Biochemist: The target is a MarR family winged helix-turn-helix transcriptional regulator from Streptomyces.

Target sequence: MLKPAGITALQYTALTVLERHDGISAAQLARDSFVTAQSMADMVRALESRGLIRREPNPANRRERLILLAAPGRRLLAEYAEPARALEERMVADLTTEEVDALRHALVGAWQSLS

Starting minibinder sequence: SEAEEELEKKEEALMEIMGKAFARAIKVIREARKKGKSKEEIIKEADKIFAEAFKELLKKGIQIPSPEDMFAQAFSPDFGEVVLEALQ

Here is the predicted structure of the unmutated complex.
Amino acid sequence: MLKPAGITALQYTALTVLERHDGISAAQLARDSFVTAQSMADMVRALESRGLIRREPNPANRRERLILLAAPGRRLLAEYAEPARALEERMVADLTTEEVDALRHALVGAWQSLS
Amino acid sequence: SEAEEELEKKEEALMEIMGKAFARAIKVIREARKKGKSKEEIIKEADKIFAEAFKELLKKGIQIPSPEDMFAQAFSPDFGEVVLEALQ
């Protein structure tokens, strides 16, 4: 699905994280994604070279750069919003809100047991 | 490049492991209706499925993000296709 857009699934998810948490460091973006901090640095460079994100100095810490979703990145996410909604419907249309909530609780429980 | 190949392998492993985990968890819910299982029983079974998946991801050097971001990613375009294929 994403191949026509020329980005990977991990790149797409990084853009969605930025849509939810605009203006975060690469370290925080990695923490919110399925990639290491090392791999995130490479991914950020790729996304920036495509104009999908931009970086700004952190006013609170001049050694840190904040990563923000750029307008082309927002347009790419908007282009895939309906396909993503359609996939969600196909996956869970037969599940109740309570059943979907059970999936969320299971993820939380499994994630908490990693600590 | 070698770095690009390594990232692609991790992405494929990520999608396969987590796609199967979400599909298995959804199947647990569907079967629970037929057997009258409680929400608590569903959560316990799905928790085990996800915990096993997380162990596999960690062995491959893949970090585990917050539950909020994991759940949102399950409905992303390519990720969702893997889940649907596993449900069949």

Structural biologist: All structures and binding effects here are computed, and would need confirming by experiment.

Biochemist: What does the first step, Q63N/I64V, do to the binder?

Structural biologist: Predicted binding is about unchanged, so the starting design remains the incumbent, our best so far. Loop residue Q63 rests against target V35 and T36, while the shorter asparagine hydrogen-bonds to the target backbone at A30 and S33. V64 keeps isoleucine's contact with target L114. The new bonds bring this pair no net benefit.

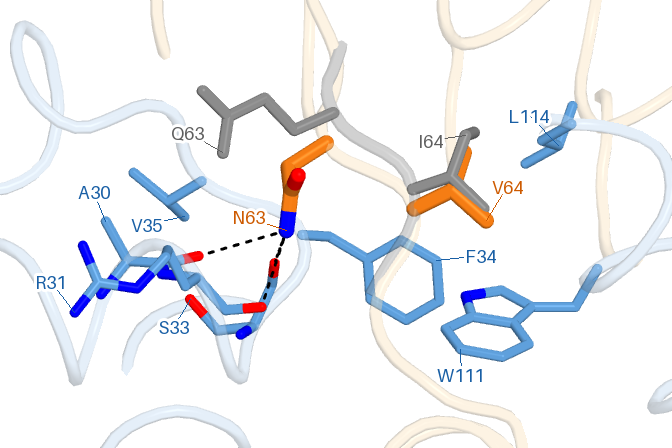
Q63N/I64V near target A30, S33, F34 and L114, with old side chains gray, new ones orange and target residues blue. Here and below, any dashes link polar atoms that lie close in one sampled model; the text follows the consensus of the predictions, so the two can differ.

Biochemist: What about A3S/D47S?

Structural biologist: The modelled interaction holds level, and neither mutation is kept. Binder position 3 has no steady target contact either way. In helix 2, D47 lies against target A106, G109 and A110, bonding to the A110 backbone; serine touches and bonds to A106 instead. A small polar residue seems adequate here.

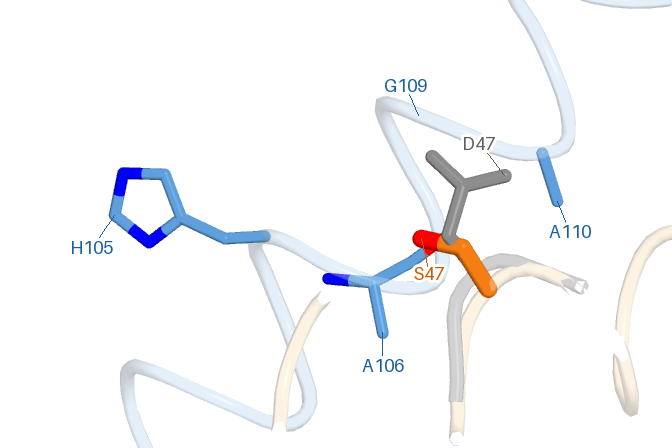
D47S beside target A106, G109 and A110.

Biochemist: How does K39R/I42M/Q63N fare?

Structural biologist: It is a better predicted binder and becomes the incumbent. In helix 2, R39 gives up lysine's packing against target E98 and A102, keeps the salt bridge to D101 and adds a hydrogen bond to H105. M42 only grazes the target, as isoleucine does. N63 bonds to the target backbone at A30, R31 and S33. Since Q63N brings no gain alongside I64V, arginine's branched, hydrogen-bonding tip may contribute, but no mutation is isolated.

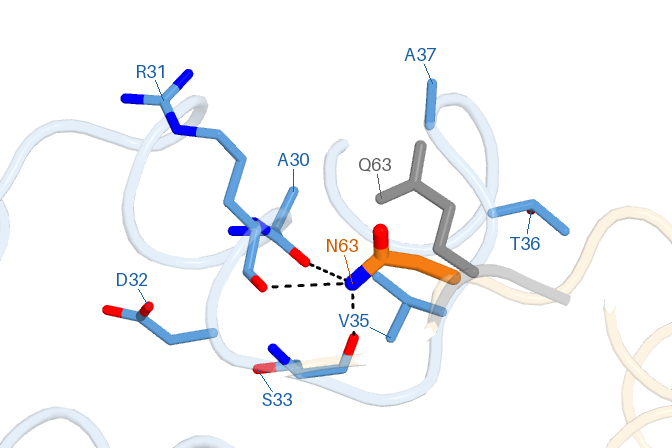
Q63N with target A30, R31, S33 and V35.

Biochemist: With those carried forward, what does F54Y/Q73R do?

Structural biologist: The modelled interaction gets much weaker. Y54 in helix 2 still meets target A110, W111 and L114, and R73 in helix 3 keeps glutamine's contacts while adding target S33. Elsewhere, binder M18 and L57 lose target F34. Burying a hydroxyl or a charge may be costly, but the local contacts hardly explain so large a drop.

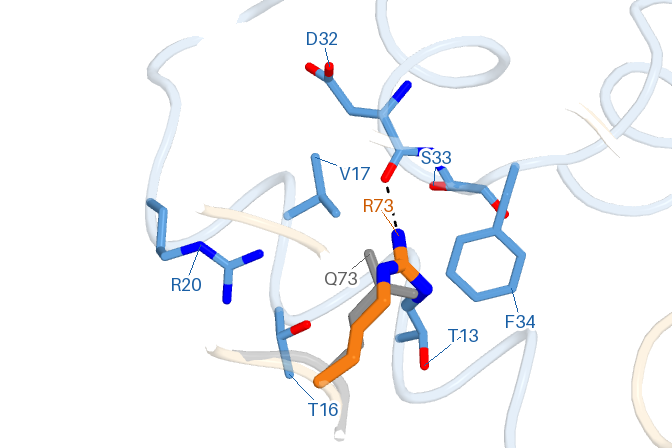
Q73R among target T13, D32, S33 and F34.

Biochemist: And A74S/S76V, around the end of helix 3?

Structural biologist: That makes a poorer predicted binder. Position 74 still only brushes target M91, and valine sits against target Y12 as serine does. Helix 1 of the binder loses contacts with target A9, L10 and F34, so the cost may be indirect.

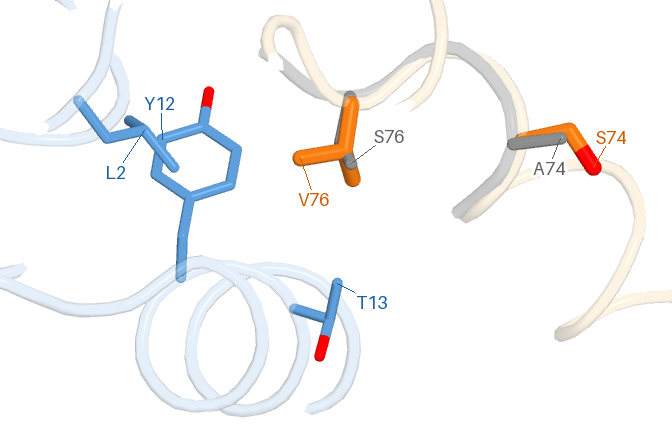
A74S/S76V near target L2, Y12 and T13.

Biochemist: What happens with L57I/L84Y?

Structural biologist: Predicted binding falls sharply. L57 in helix 2 touches target F34, whereas isoleucine, which branches nearer the backbone, finds no steady partner. In helix 4, L84 lies against target R90 and M91, but tyrosine retains only M91. Either change of shape could spoil the fit.

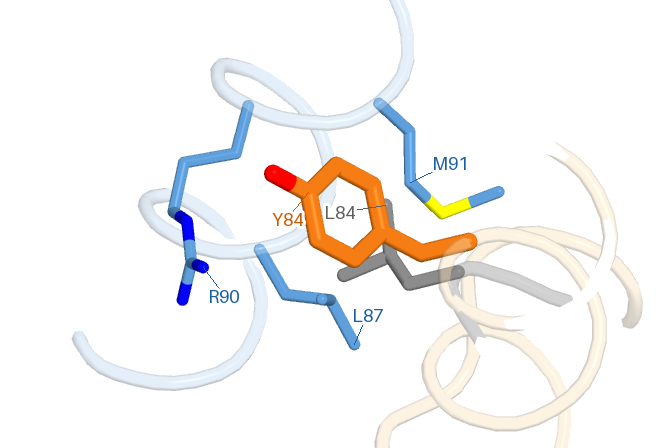
L84Y beside target L87, R90 and M91.

Biochemist: How about D47E/L84F?

Structural biologist: This is a far poorer predicted binder than the incumbent. E47 adds contact with target G109 but loses aspartate's bond to the A110 backbone. F84 adds target L87 to leucine's contacts, while binder R30 and R33 lose polar links to target D94. Both aromatic replacements at 84 accompany large losses, suggesting that leucine fits better, though neither comes alone.

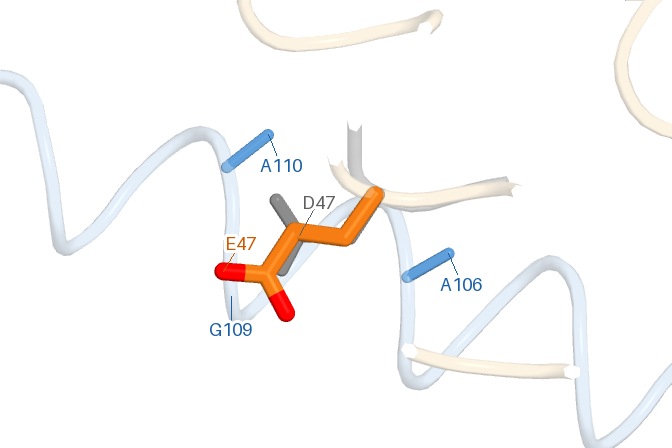
D47E against target A106, G109 and A110.

Biochemist: Where does I62K/A72L lead?

Structural biologist: To a much weaker modelled interaction. Loop residue I62 leans on target F34, which lysine scarcely reaches, and neighboring binder N63 loses its bonds to target R31 and S33. L72 makes fuller contact with target R20 than alanine does. I suspect that trading a hydrophobic contact for a charge unsettles the loop.

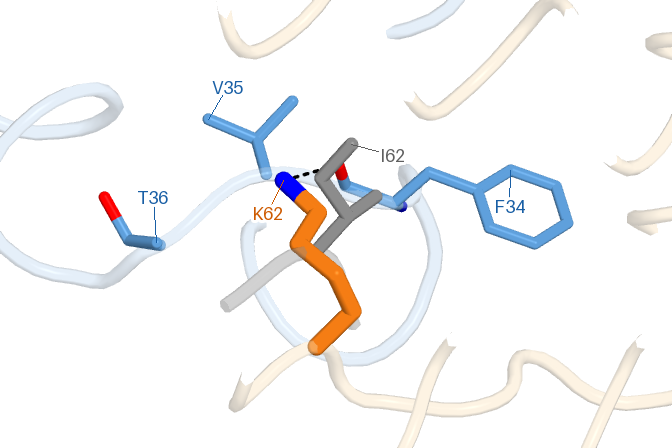
I62K near target F34, V35 and T36.

Biochemist: What is the result of A3S/M70Q?

Structural biologist: The modelled interaction gets stronger, and this becomes the incumbent. S3 has no steady target contact. Loop residue M70 nestles against target F34, L107 and W111, whereas glutamine only skims R20 and E88. Binder S1 and E2 gain hydrogen bonds to target D42 and S39. Given the neutral A3S/D47S step, M70Q is the likelier cause, perhaps by letting the interface rearrange; its own contacts don't explain the gain.

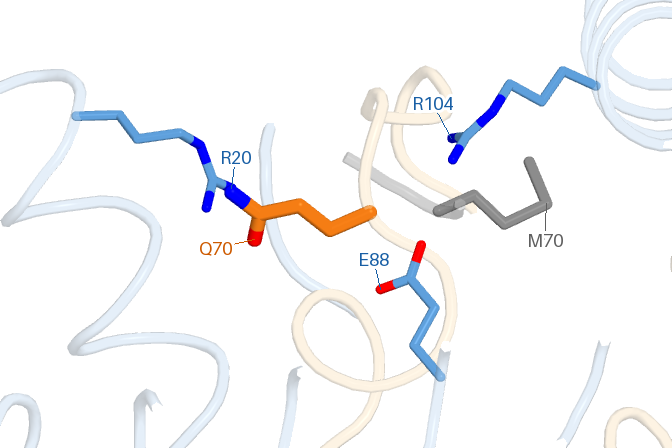
M70Q near target R20, E88 and R104, with the old binder laid onto the new pose.

Biochemist: Building on that, what does N63I/F75Y/P77Y give?

Structural biologist: A far poorer predicted binder, with no reliable placement on the target. In the incumbent, N63 bonds to the target backbone, F75 touches target F34, and P77 sits among target M1, L2, Y12, Y80 and A84. Isoleucine cannot make side-chain hydrogen bonds, and both tyrosines need extra room. These are plausible costs, but the new contacts are unknown.

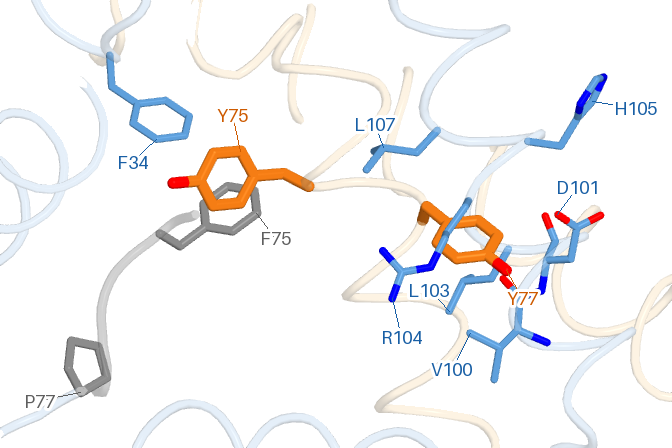
F75Y/P77Y laid onto the earlier design's pose, with target F34, L103, R104 and L107.

Biochemist: What about P65W/A74Y?

Structural biologist: Predicted binding drops steeply, and the pose is uncertain. The incumbent's P65 fits against target D32, S33 and F34, with a backbone bond to W111, while binder A74 makes a backbone bond to target T13. Large rings may obstruct such close approaches.

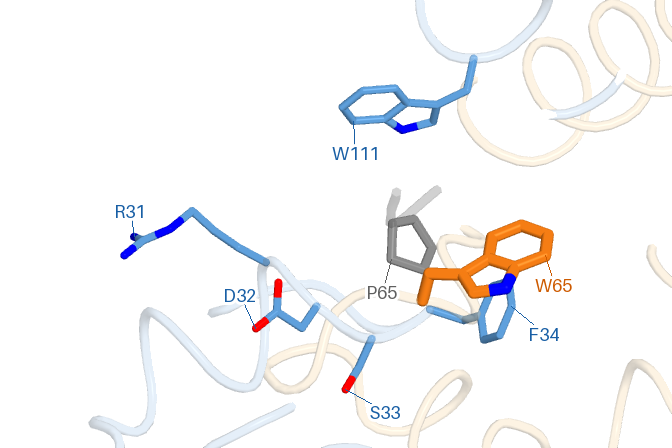
P65W laid onto the earlier design's pose, beside target D32, S33, F34 and W111.

Biochemist: And the loop mutations E68Y/S76V?

Structural biologist: The modelled interaction is much weaker, with no trustworthy bound arrangement. Tyrosine removes the charge behind E68's salt bridge to target R20, and valine adds bulk where S76 meets target A9. S76V now appears in two losing variants, though each has another mutation that could be responsible.

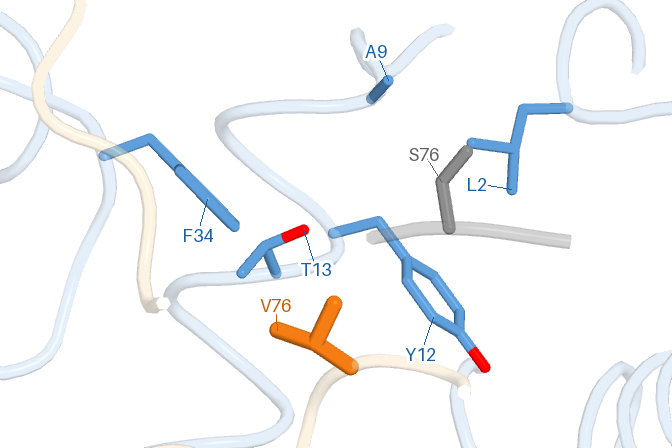
S76V laid onto the earlier design's pose, near target A9, Y12 and T13.

Biochemist: How does L14Y/I29R/R39Y compare?

Structural biologist: It is a much poorer predicted binder. In helix 1, Y14 preserves leucine's contact with target F34, but R29 loses isoleucine's contact with target L103, keeping only E99. Y39 lies against target E98 and A102 and replaces the D101 salt bridge with a hydrogen bond. Giving up both hydrophobic packing and a charge pair probably matters.

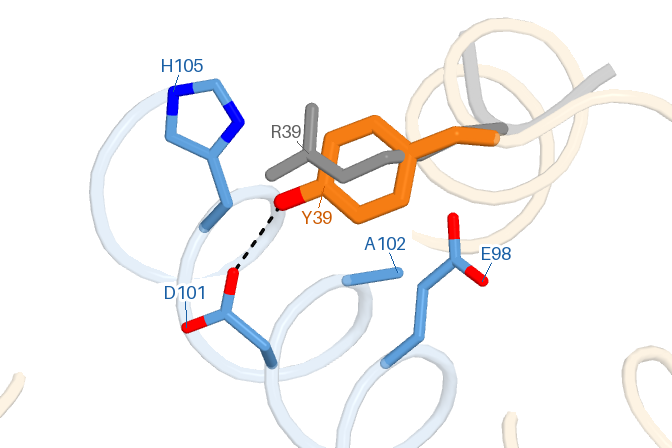
R39Y among target E98, D101, A102 and H105.

Biochemist: What does F54N/D69E change?

Structural biologist: Predicted binding stays about the same, so the incumbent stands. F54 covers target L107, A110, W111 and L114; asparagine reaches only L114. E69 exchanges aspartate's backbone bond to target R104 for a salt bridge with R20 and a hydrogen bond to H21. Those gains may offset lost packing, or the ring at 54 may matter less than it appears to.

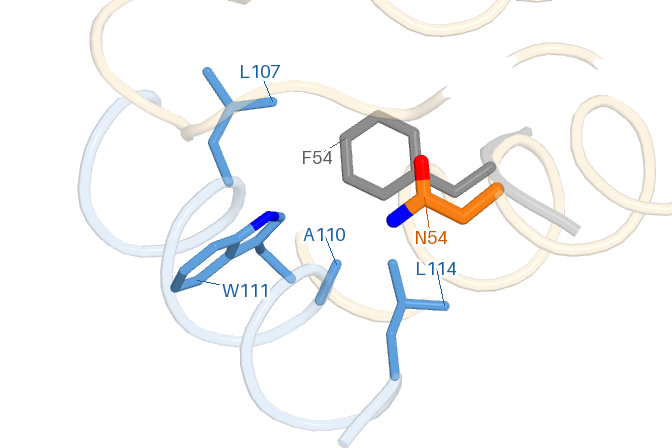
F54N facing target L107, A110, W111 and L114.

Biochemist: How about S1N/P77F?

Structural biologist: The modelled interaction gets weaker. N1 loses serine's hydrogen bond to target D42. At the start of helix 4, F77 gains target P83 and L87 but loses Y12, and binder F71 loses target E88 and M91. Proline often suits the start of a helix, so its replacement may disturb nearby packing.

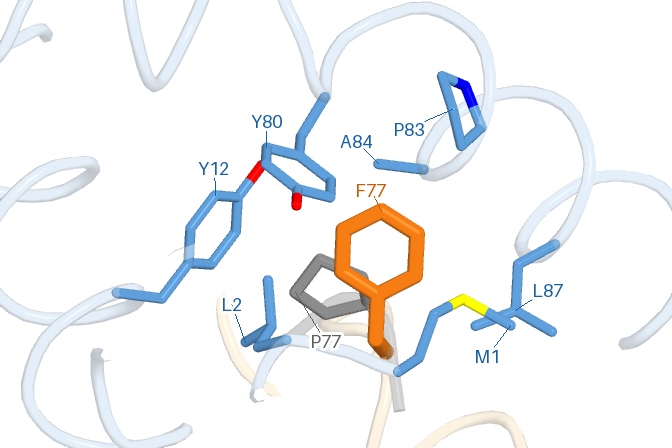
P77F with target M1, L2, Y12, Y80, P83 and L87.

Biochemist: What comes of E11L/L58D/D69Y?

Structural biologist: A far poorer predicted binder. E11 in helix 1 lies along target T8, A9 and L10 and bonds to the A9 backbone; leucine touches F34 instead. D58 loses leucine's marginal contact with target L114. Y69 trades the backbone bond to target R104 for packing against T13, V17, D32 and S33. Binder F22, D47 and N63 also lose contacts, suggesting a wider disturbance.

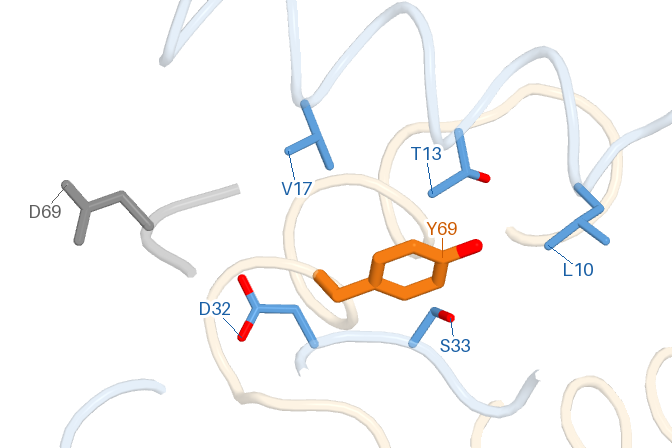
D69Y near target T13, V17, D32 and S33, with the old binder laid onto the new pose.

Biochemist: And I43M/P65Y?

Structural biologist: Predicted binding is far weaker, and the binder cannot be placed with confidence. In the incumbent, I43 in helix 2 meets target A102, H105 and A106, while P65 tucks against target D32, S33 and F34. The resemblance to the P65W step suggests that position 65 lacks room for an aromatic ring, although both variants carry a second mutation.

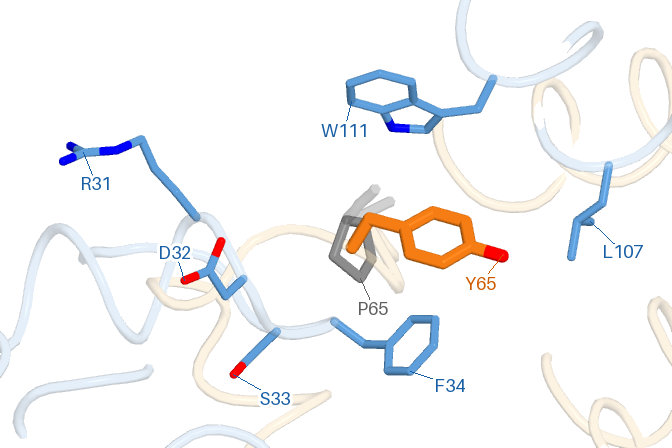
P65Y laid onto the earlier design's pose, among target D32, S33, F34 and W111.

Biochemist: Which design is best overall?

Structural biologist: The incumbent carrying A3S/K39R/I42M/Q63N/M70Q. It is a far better predicted binder than the start, with a confidently modelled interface.

Final sequence: SESEEELEKKEEALMEIMGKAFARAIKVIREARKKGKSREEMIKEADKIFAEAFKELLKKGINIPSPEDQFAQAFSPDFGEVVLEALQ

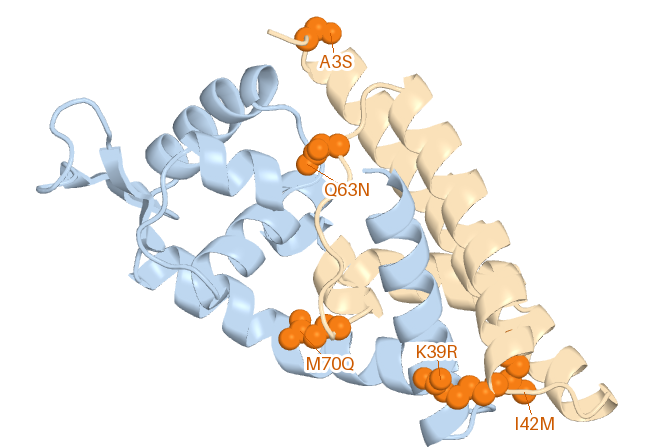
The final complex, with the target pale blue, the binder pale orange and side chains that differ from the start as orange spheres.

Biochemist: So what does this target want from a binder?

Structural biologist: The predictions favor hydrophobic side chains along the target's helical surface from M91 to L114, supplied by binder F22, I26, I29, I43, F50, F71 and L84. Around them, they favor complementary charges: binder R30, R33 and R39 pair with target D94, E99 and D101, and binder E68 with target R20.

Near target F34, the favored binder loop has hydrophobic I62, an asparagine at 63 that bonds to the target backbone, and compact P65. Glutamine appears preferable to methionine at binder position 70, while 47, 54 and 69 tolerate some substitutions.

Because the mutations come in groups, the cautions are inferences. The predictions favor avoiding aromatic bulk at binder positions 65, 77 and 84, charges in place of I29 or I62, and changes that remove the polar contacts of E11, R39, N63 or E68.